# Mutating a minibinder against EthD

The binder covers a patch of EthD, the ethyl tert-butyl ether degradation protein of Novosphingobium, where helices and strands form a mostly hydrophobic pocket, flanked by loops that offer backbone groups and acidic side chains.

Target: MVKMRMIALTTPKPGREQEFHDWYNNCHLPELVNQFGFTQASRWELVAKLMGSDTNPYLAIYEWEAEDPMAFLGQMGEAAQSGKLTQSDAQDFGTCYTAVFQALGEPVLPS

Starting binder, 86 residues: RRRRRVIEMRQSRESRRRLLRRIREAESDDDFDAIIDALLAEGFSLDAIVLFFIVLFVILSPGDPKARRRLQIILRRRREEQRRRR

Structure prediction before any mutation:
Amino acid sequence: MVKMRMIALTTPKPGREQEFHDWYNNCHLPELVNQFGFTQASRWELVAKLMGSDTNPYLAIYEWEAEDPMAFLGQMGEAAQSGKLTQSDAQDFGTCYTAVFQALGEPVLPS
Amino acid sequence: RRRRRVIEMRQSRESRRRLLRRIREAESDDDFDAIIDALLAEGFSLDAIVLFFIVLFVILSPGDPKARRRLQIILRRRREEQRRRR
């Protein structure tokens, strides 16, 4: 089993921020988690820009665990063809950033 | 070693906006196939292109009314390519 995270850094379109949050919270994350076998998904808001040039105010993290993590993504694509996903154009697709990361080891917890 | 194993579809912001506009403006299946062929000609692997469209249509969910059909097209190409390797 390989532990995976996908991040999405996103920016709502001007004047559509509440629409974007409502869709994400009430439709998008529940639908993805309940339909596609993500172990969890979470949303985060930018509170400080410390180093770097990225300016997206919102982050979503999607987590899964699979023997073949790339096959998982393909299976999600196949399942999406029959699934019921609520769609939204309330974000700026020109500025989003997405990336997939593999765990390098187990989480380090306080002793 | 991460460089050897990283699947990439990185683009400038301007190039991404042009690609997204072309995807939105494509009407026929042949128009969409031409976009895939152009990405292959730019040197992106089919695996990277498939991942890009899955993320676009499922994770970003932009409201493309043709998204299911377009996923069918790109996933069929992936299946055909995998059969050739076997």
């Amino acid at each position: 089993m390989v532990k995976m995270r996908m991040i999405a850094l996103t920016t709502p379109k001007p004047g559509r921020e509440q629409e974007f949050h409502d869709w994400y919270n009430n439709c998008h994350l529940p639908e993805l988690v309940n339909q596609f076998g993500f172990t969890q998904a979470s949303r985060w808001e930018l509170v400080a820009k410390l180093m770097g040039s990225d300016t997206n105010p919102y982050l979503a993290i999607y987590e899964w665990e699979a023997e073949d993590p790339m096959a998982f993504l393909g299976q999600m694509g196949e399942a999406a063809q029959s699934g019921k996903l609520t769609q939204s154009d309330a974000q700026d697709f020109g500025t989003c950033y997405t990336a997939v990361f593999q765990a390098l080891g187990e989480p380090v917890l306080p002793s | 070693r991460r460089r050897r194993r990283v699947i990439e579809m990185r683009q400038s912001r301007e190039s991404r906006r042009r690609l997204l506009r072309r995807i939105r403006e494509a009407e026929s299946d042949d128009d969409f196939d031409a976009i895939i062929d152009a990405l292959l000609a730019e040197g992106f692997s089919l695996d990277a292109i498939v991942l890009f469209f899955i993320v676009l249509f499922v994770i970003l969910s932009p409201g493309d009314p043709k998204a299911r059909r377009r996923l069918q097209i790109i996933l069929r190409r992936r299946r055909e390519e995998q059969r050739r390797r076997r």

The binder's third helix sets Ile59 in that pocket, against target Met6, Phe38, Tyr62 and Met76. The following loop and helix 1 meet the target loop around Phe93, while helix 4 lies along target Gly77 to Gln81. All structures and binding outcomes here are computed, with no affinity measurements behind them. Mutations always belong to the binder, and their contact partners to the target.

## R13L, L20I, L51I, Q72M

Arg13 grazes Gly94, while Leu20, Leu51 and Gln72 rest on Phe93, Leu73 and Gln81. If we introduce these four mutations, predicted binding becomes much looser. Both isoleucines keep their partners and Leu13 meets Gly94 and Thr95, but Met72 and binder Arg68 ease off Gln81. A weaker hold by helix 4 may contribute.

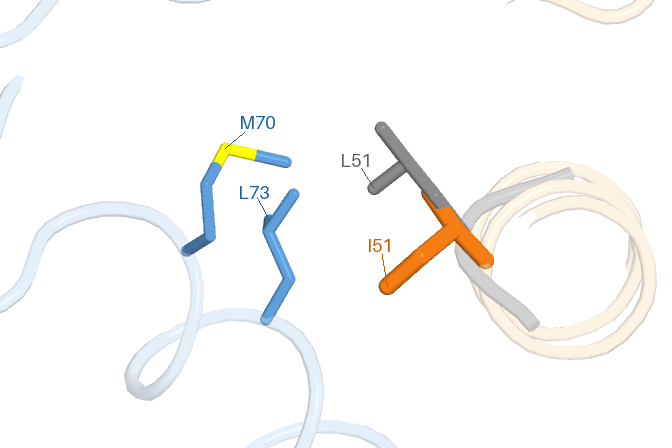
L51I beside target Met70 and Leu73, with the old side chain gray, the new one orange and target residues blue. Dashes in these pictures mark polar contacts in a single prediction; some don't hold up in repeat predictions, and the text doesn't count them.

## R17N, I59Q, P62T, G63W

Ile59 fills the pocket, Arg17 brushes the loop around Gly94, Pro62 lies on Phe93, and the Gly63 backbone hydrogen-bonds to Gln87. This candidate shows greatly reduced binding in the prediction. The pose shifts, Gln59 leaves the pocket, and positions 62 and 63 largely let go. A polar amide probably suits the pocket poorly.

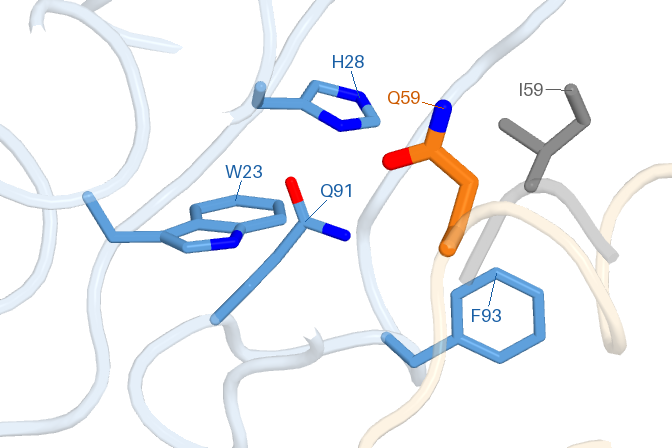
I59Q near target Trp23, His28, Gln91 and Phe93, with the old binder laid onto the new pose.

## R17I, I59W, Q72L, L75N

Alongside the lightly engaged Arg17 and pocket-bound Ile59, this replaces Gln72, on Gln81, and Leu75, on Gly77 and Glu78. The candidate is predicted to bind worse. Trp59 stays in the pocket and also reaches Leu32, Trp64, Phe72 and Val100, while Ile17 disengages and Asn75 loses Glu78. The indole may crowd the site, or the other mutations may outweigh it.

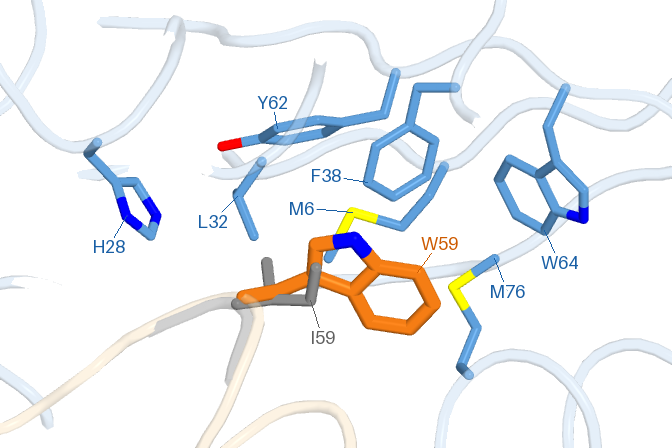
I59W among target Met6, Leu32, Phe38, Tyr62, Trp64 and Met76.

## V58I, S61G

Val58 touches Phe36, Met76 and Ala80; Ser61 leans on Trp23 and pairs backbone to backbone with Ser88. Introduced into the running best, still the starting design, these mutations produce a predicted loss in binding. Ile58 gives up Ala80, and Gly61 only skims its neighbours. Perhaps the extra methyl group unsettles the end of the helix.

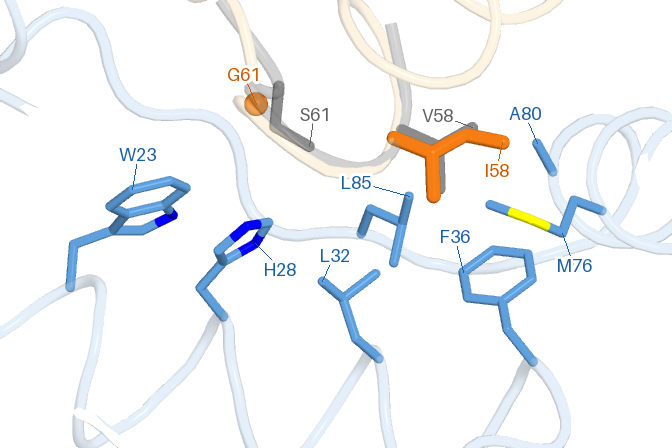
V58I and S61G near target Trp23, Phe36, Met76 and Ala80.

## S61G, P62F

Ser61, against Trp23 and Ser88, now changes together with Pro62, on Phe93. The prediction flags this pair as an affinity gain, and it becomes the running best. Gly61 keeps the Ser88 backbone bond, Phe62 lies against Phe93, and binder Arg76 gains a salt bridge to Glu78. A more flexible loop may let the aromatic rings settle together, though neither mutation is tested alone.

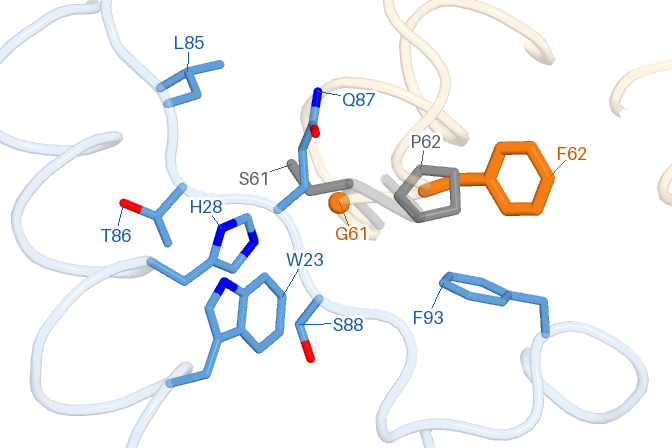
S61G and P62F near target Trp23, Gln87, Ser88 and Phe93.

## V58I, G61S, F62P, R68K

Val58 now sits on Met76 and Ala80, Gly61 bonds to Ser88, Phe62 covers Phe93, and Arg68 hovers near Gln81. Carrying these mutations, the binder is impaired in modelled binding relative to the running best. The restored Ser61 lacks the Ser88 bond, and Pro62 moves to Trp23, His28 and Leu85. Those loop changes plausibly outweigh the hydrogen bonds Lys68 makes to Gln81 and Gly83.

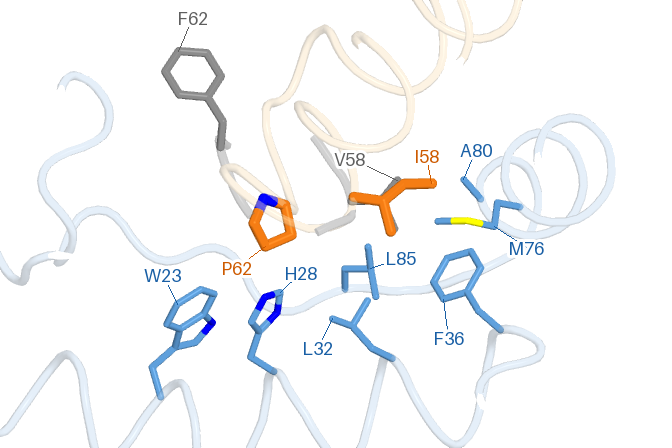
V58I and F62P near target Trp23, His28, Phe36, Met76 and Leu85.

## R16M, G63P

Arg16 hydrogen-bonds to the backbone of Phe93 and Cys96 and lies over Gly94; Gly63 just reaches Gln87. If we introduce both mutations, predicted binding holds about steady, and neither is kept. Met16 retains only Gly94, while Pro63 nestles against Gln87, Ser88, Asp89 and Phe93. The new packing may offset the lost bonds.

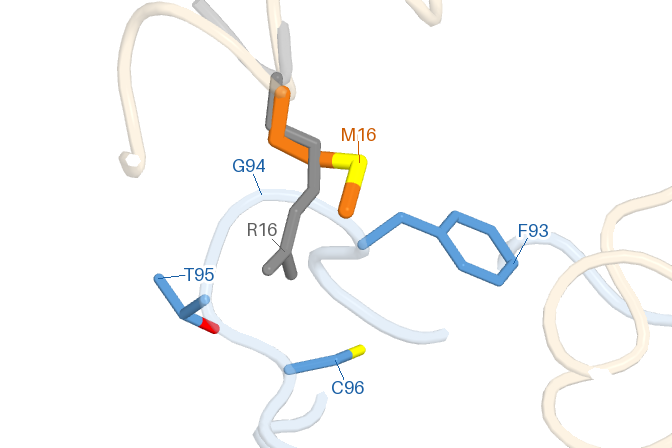
R16M beside target Phe93, Gly94, Thr95 and Cys96.

## V58I, I59D, F62W, R68I

Val58 and Ile59 share Met76, Phe62 meets Phe93, and Arg68 is only loosely engaged. The candidate shows sharply reduced computed binding. Asp59 hydrogen-bonds to Thr98 but abandons target Tyr62 and Met76, and Ile68 makes no lasting contact, whereas Ile58 and Trp62 keep their partners. Burying a carboxylate is the likeliest cost.

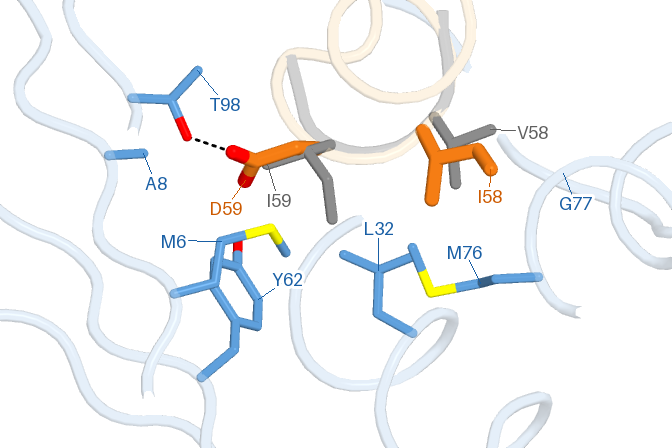
I59D and V58I near target Met6, Tyr62, Met76 and Thr98.

## R16F, I59S

Arg16 holds the target loop's backbone, and Ile59 contacts Met6, Tyr62 and Met76. This candidate is expected to bind far worse. Phe16 touches Cys96 but cannot replace the hydrogen bonds. Ser59 bonds to Thr98 and falls short of Tyr62 and Met76, suggesting that a polar contact does not repay lost hydrophobic filling.

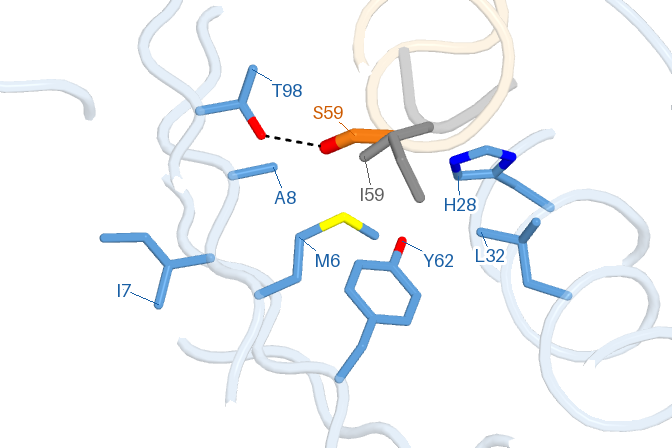
I59S near target Met6, His28, Tyr62 and Thr98.

## R2Q, L60Y, F62V, R68Q

Arg2 is off the interface and Arg68 at its edge; Leu60 lies against Phe93, Cys96 and Thr98, and Phe62 also covers Phe93. Introduced into the running best, these mutations produce a large predicted loss. Tyr60 reaches Ala8 and Thr10 and hydrogen-bonds to Tyr97 and Thr98, but neither it nor Val62 holds Phe93. Releasing that ring may cost more than the new bonds return.

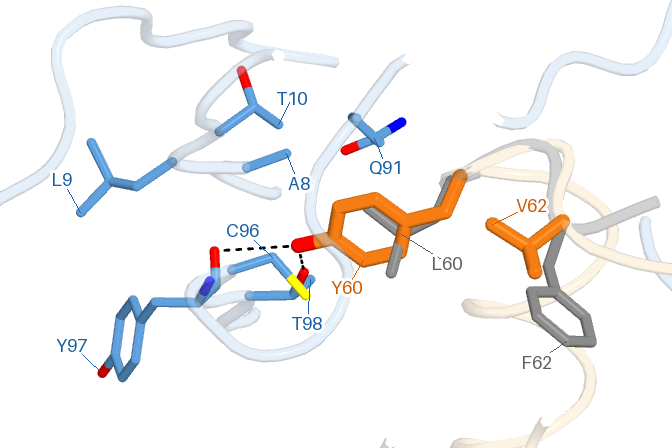
L60Y and F62V near target Ala8, Thr10, Cys96, Tyr97 and Thr98.

## R24M, P65G

Arg24 and Pro65 make only glancing contact with Asp89 and Gln87, respectively. The prediction flags this pair as roughly neutral for affinity, so the running best stands. Neither new residue engages the target consistently, as suits peripheral positions.

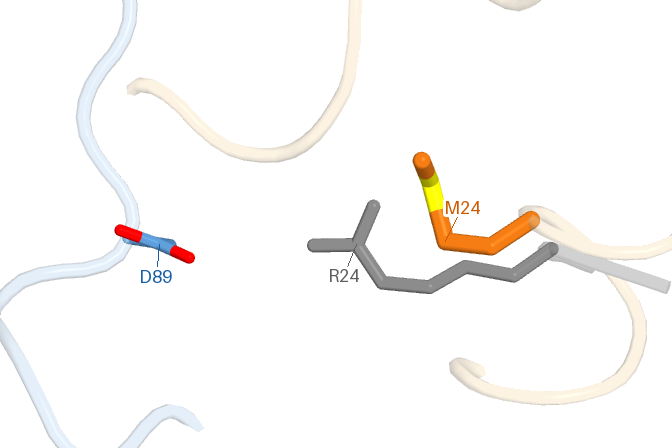
R24M near target Asp89.

## L20W, R76K

Leu20 rests on Phe93, and Arg76 forms a salt bridge with Glu78. Carrying both mutations, the binder is severely impaired in predicted binding. Trp20 spreads onto Gly94 and Cys96, binder Arg16 loses its bond to Phe93, and Lys76 drops the salt bridge. Crowding at the loop and the lost charge pair could both matter.

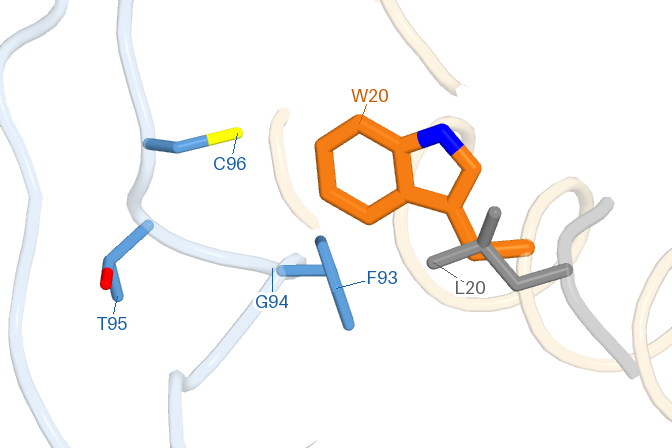
L20W beside target Phe93, Gly94, Thr95 and Cys96.

## L56V, V58F, G61S, F62N

Leu56 grazes Phe93, Val58 touches Met76 and Ala80, and Gly61 and Phe62 hold Ser88 and Phe93. If we introduce this set, modelled binding is much looser. Val56 and Asn62 contact Phe93, but Phe58 trades Met76 for Phe36 and Leu85, and Ser61 loses the Ser88 bond. The large ring may displace the start of the binder's loop.

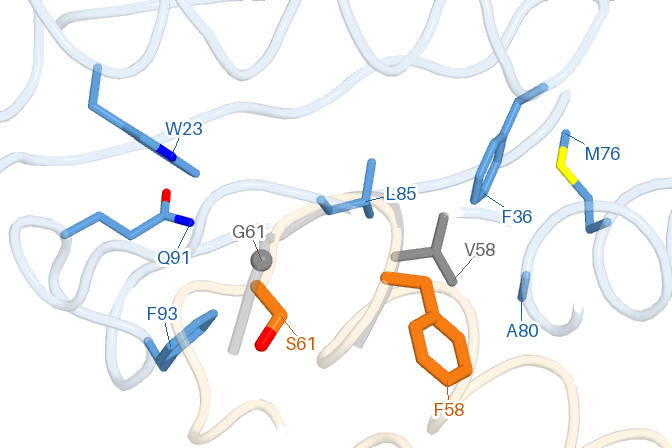
V58F and G61S near target Trp23, Phe36, Met76, Ala80 and Leu85.

## R13I, R16E, V55A, I59K

Arg13 lies on Thr95, Arg16 bonds to the neighbouring target backbone, Val55 covers Thr98, and Ile59 occupies the pocket. The candidate shows greatly reduced predicted binding. It adopts a different pose, and of the new residues only Lys59 keeps a steady contact, with Phe93. A charge at the pocket position could drive this, as could the other lost contacts.

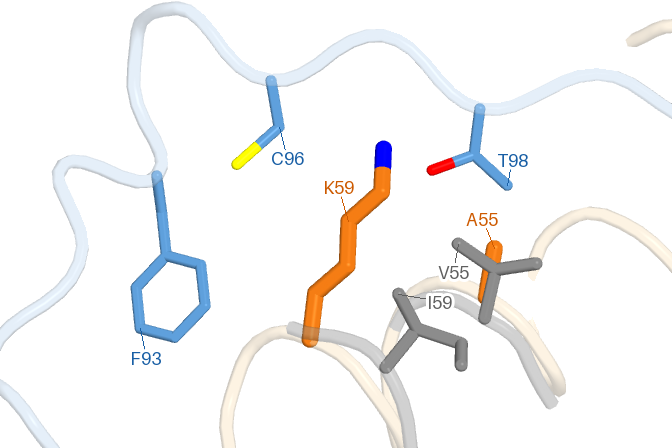
I59K and V55A near target Phe93, Cys96 and Thr98, with the old binder laid onto the new pose.

## L20F, F62W

Leu20 and Phe62 both press against Phe93. The candidate is predicted to bind worse. Both larger rings keep that partner, while binder Arg17 slips off Gly94. Crowding is possible, but the contacts offer no clear explanation.

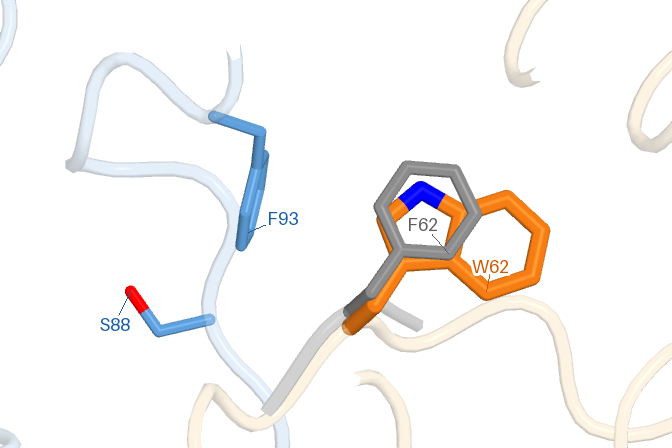
F62W beside target Ser88 and Phe93.

## R13Q, R17Y, G63P, L75R

Arg13 touches Thr95, Arg17 pairs with Asp92 and lies on Gly94, Gly63 skims Gln87, and Leu75 now has no stable partner. Introduced into the running best, these mutations produce a predicted gain in binding, and all are carried forward.

Gln13 makes only light contact, but Tyr17 hydrogen-bonds to Asp92 while covering it and Gly94. Pro63 fits against Ser88, Asp89 and Phe93, possibly stiffening the loop. Arg75 lies along Gly77 and takes over the Glu78 salt bridge from binder Arg76. Combining packing with polar contacts probably suits this rim, though the credit cannot be divided.

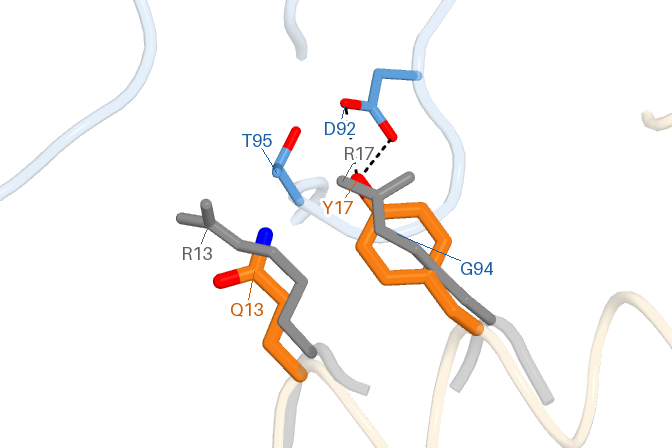
R17Y and R13Q beside target Asp92, Gly94 and Thr95.

## L56D, D64E, A67E, L71A

The Asp64 backbone bonds to Gln87, while Leu56, Ala67 and Leu71 lightly touch Phe93, Gln87 and the helix around Ala80, respectively. The prediction flags a large affinity loss, and the mutations are dropped. Glu64 loses the bond, Asp56 and Glu67 find no partner, and Ala71 only grazes Gln81. Binder Arg16 and Tyr17 also lose hydrogen bonds. Added negative charge may be unwelcome near the acidic target loop, or the leucines may support the binder's own fold.

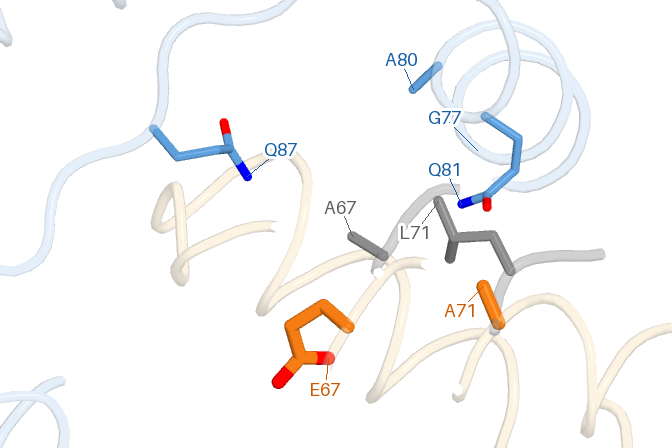
L71A and A67E near target Gly77, Ala80, Gln81 and Gln87.

## The design with R13Q, R17Y, S61G, P62F, G63P and L75R

The overall best carries these six mutations. It is predicted to bind better than the start, with a confidently modelled interface.

Final binder: RRRRRVIEMRQSQESRYRLLRRIREAESDDDFDAIIDALLAEGFSLDAIVLFFIVLFVILGFPDPKARRRLQIIRRRRREEQRRRR

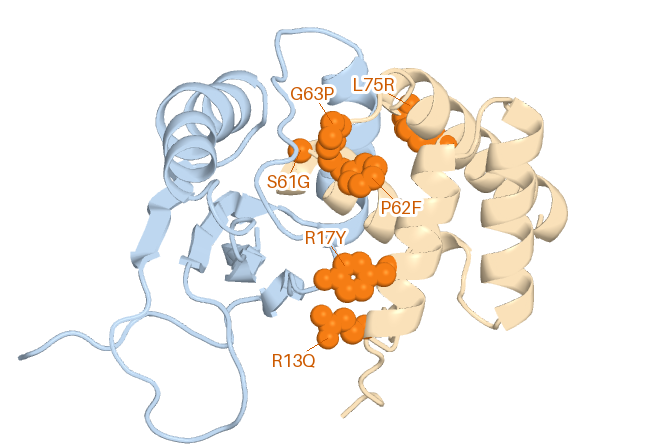
The final complex, with the target pale blue, the binder pale orange and side chains that differ from the start as orange spheres.

At the centre, the predictions favor medium-sized aliphatic side chains on the binder: Ile59 against target Met6, Tyr62 and Met76, supported by Val58 on Phe36 and Met76, Val55 on Thr98, and Leu60 and Leu20 on Phe93. In the binder's loop they favor Gly61 pairing with the Ser88 backbone, and Phe62 and Pro63 gathered around Phe93. At the rim they favor long side chains that both pack and make polar bonds: Arg16 to the target loop's backbone, Tyr17 to Asp92, Arg68 and Gln72 around Gln81, and Arg75 to Glu78.

They disfavor candidates with polar or charged residues at binder position 59, bulkier replacements at 20 or 58 to 60, or added acids facing the target loop. Since every candidate combines mutations, these preferences remain inferences about individual positions.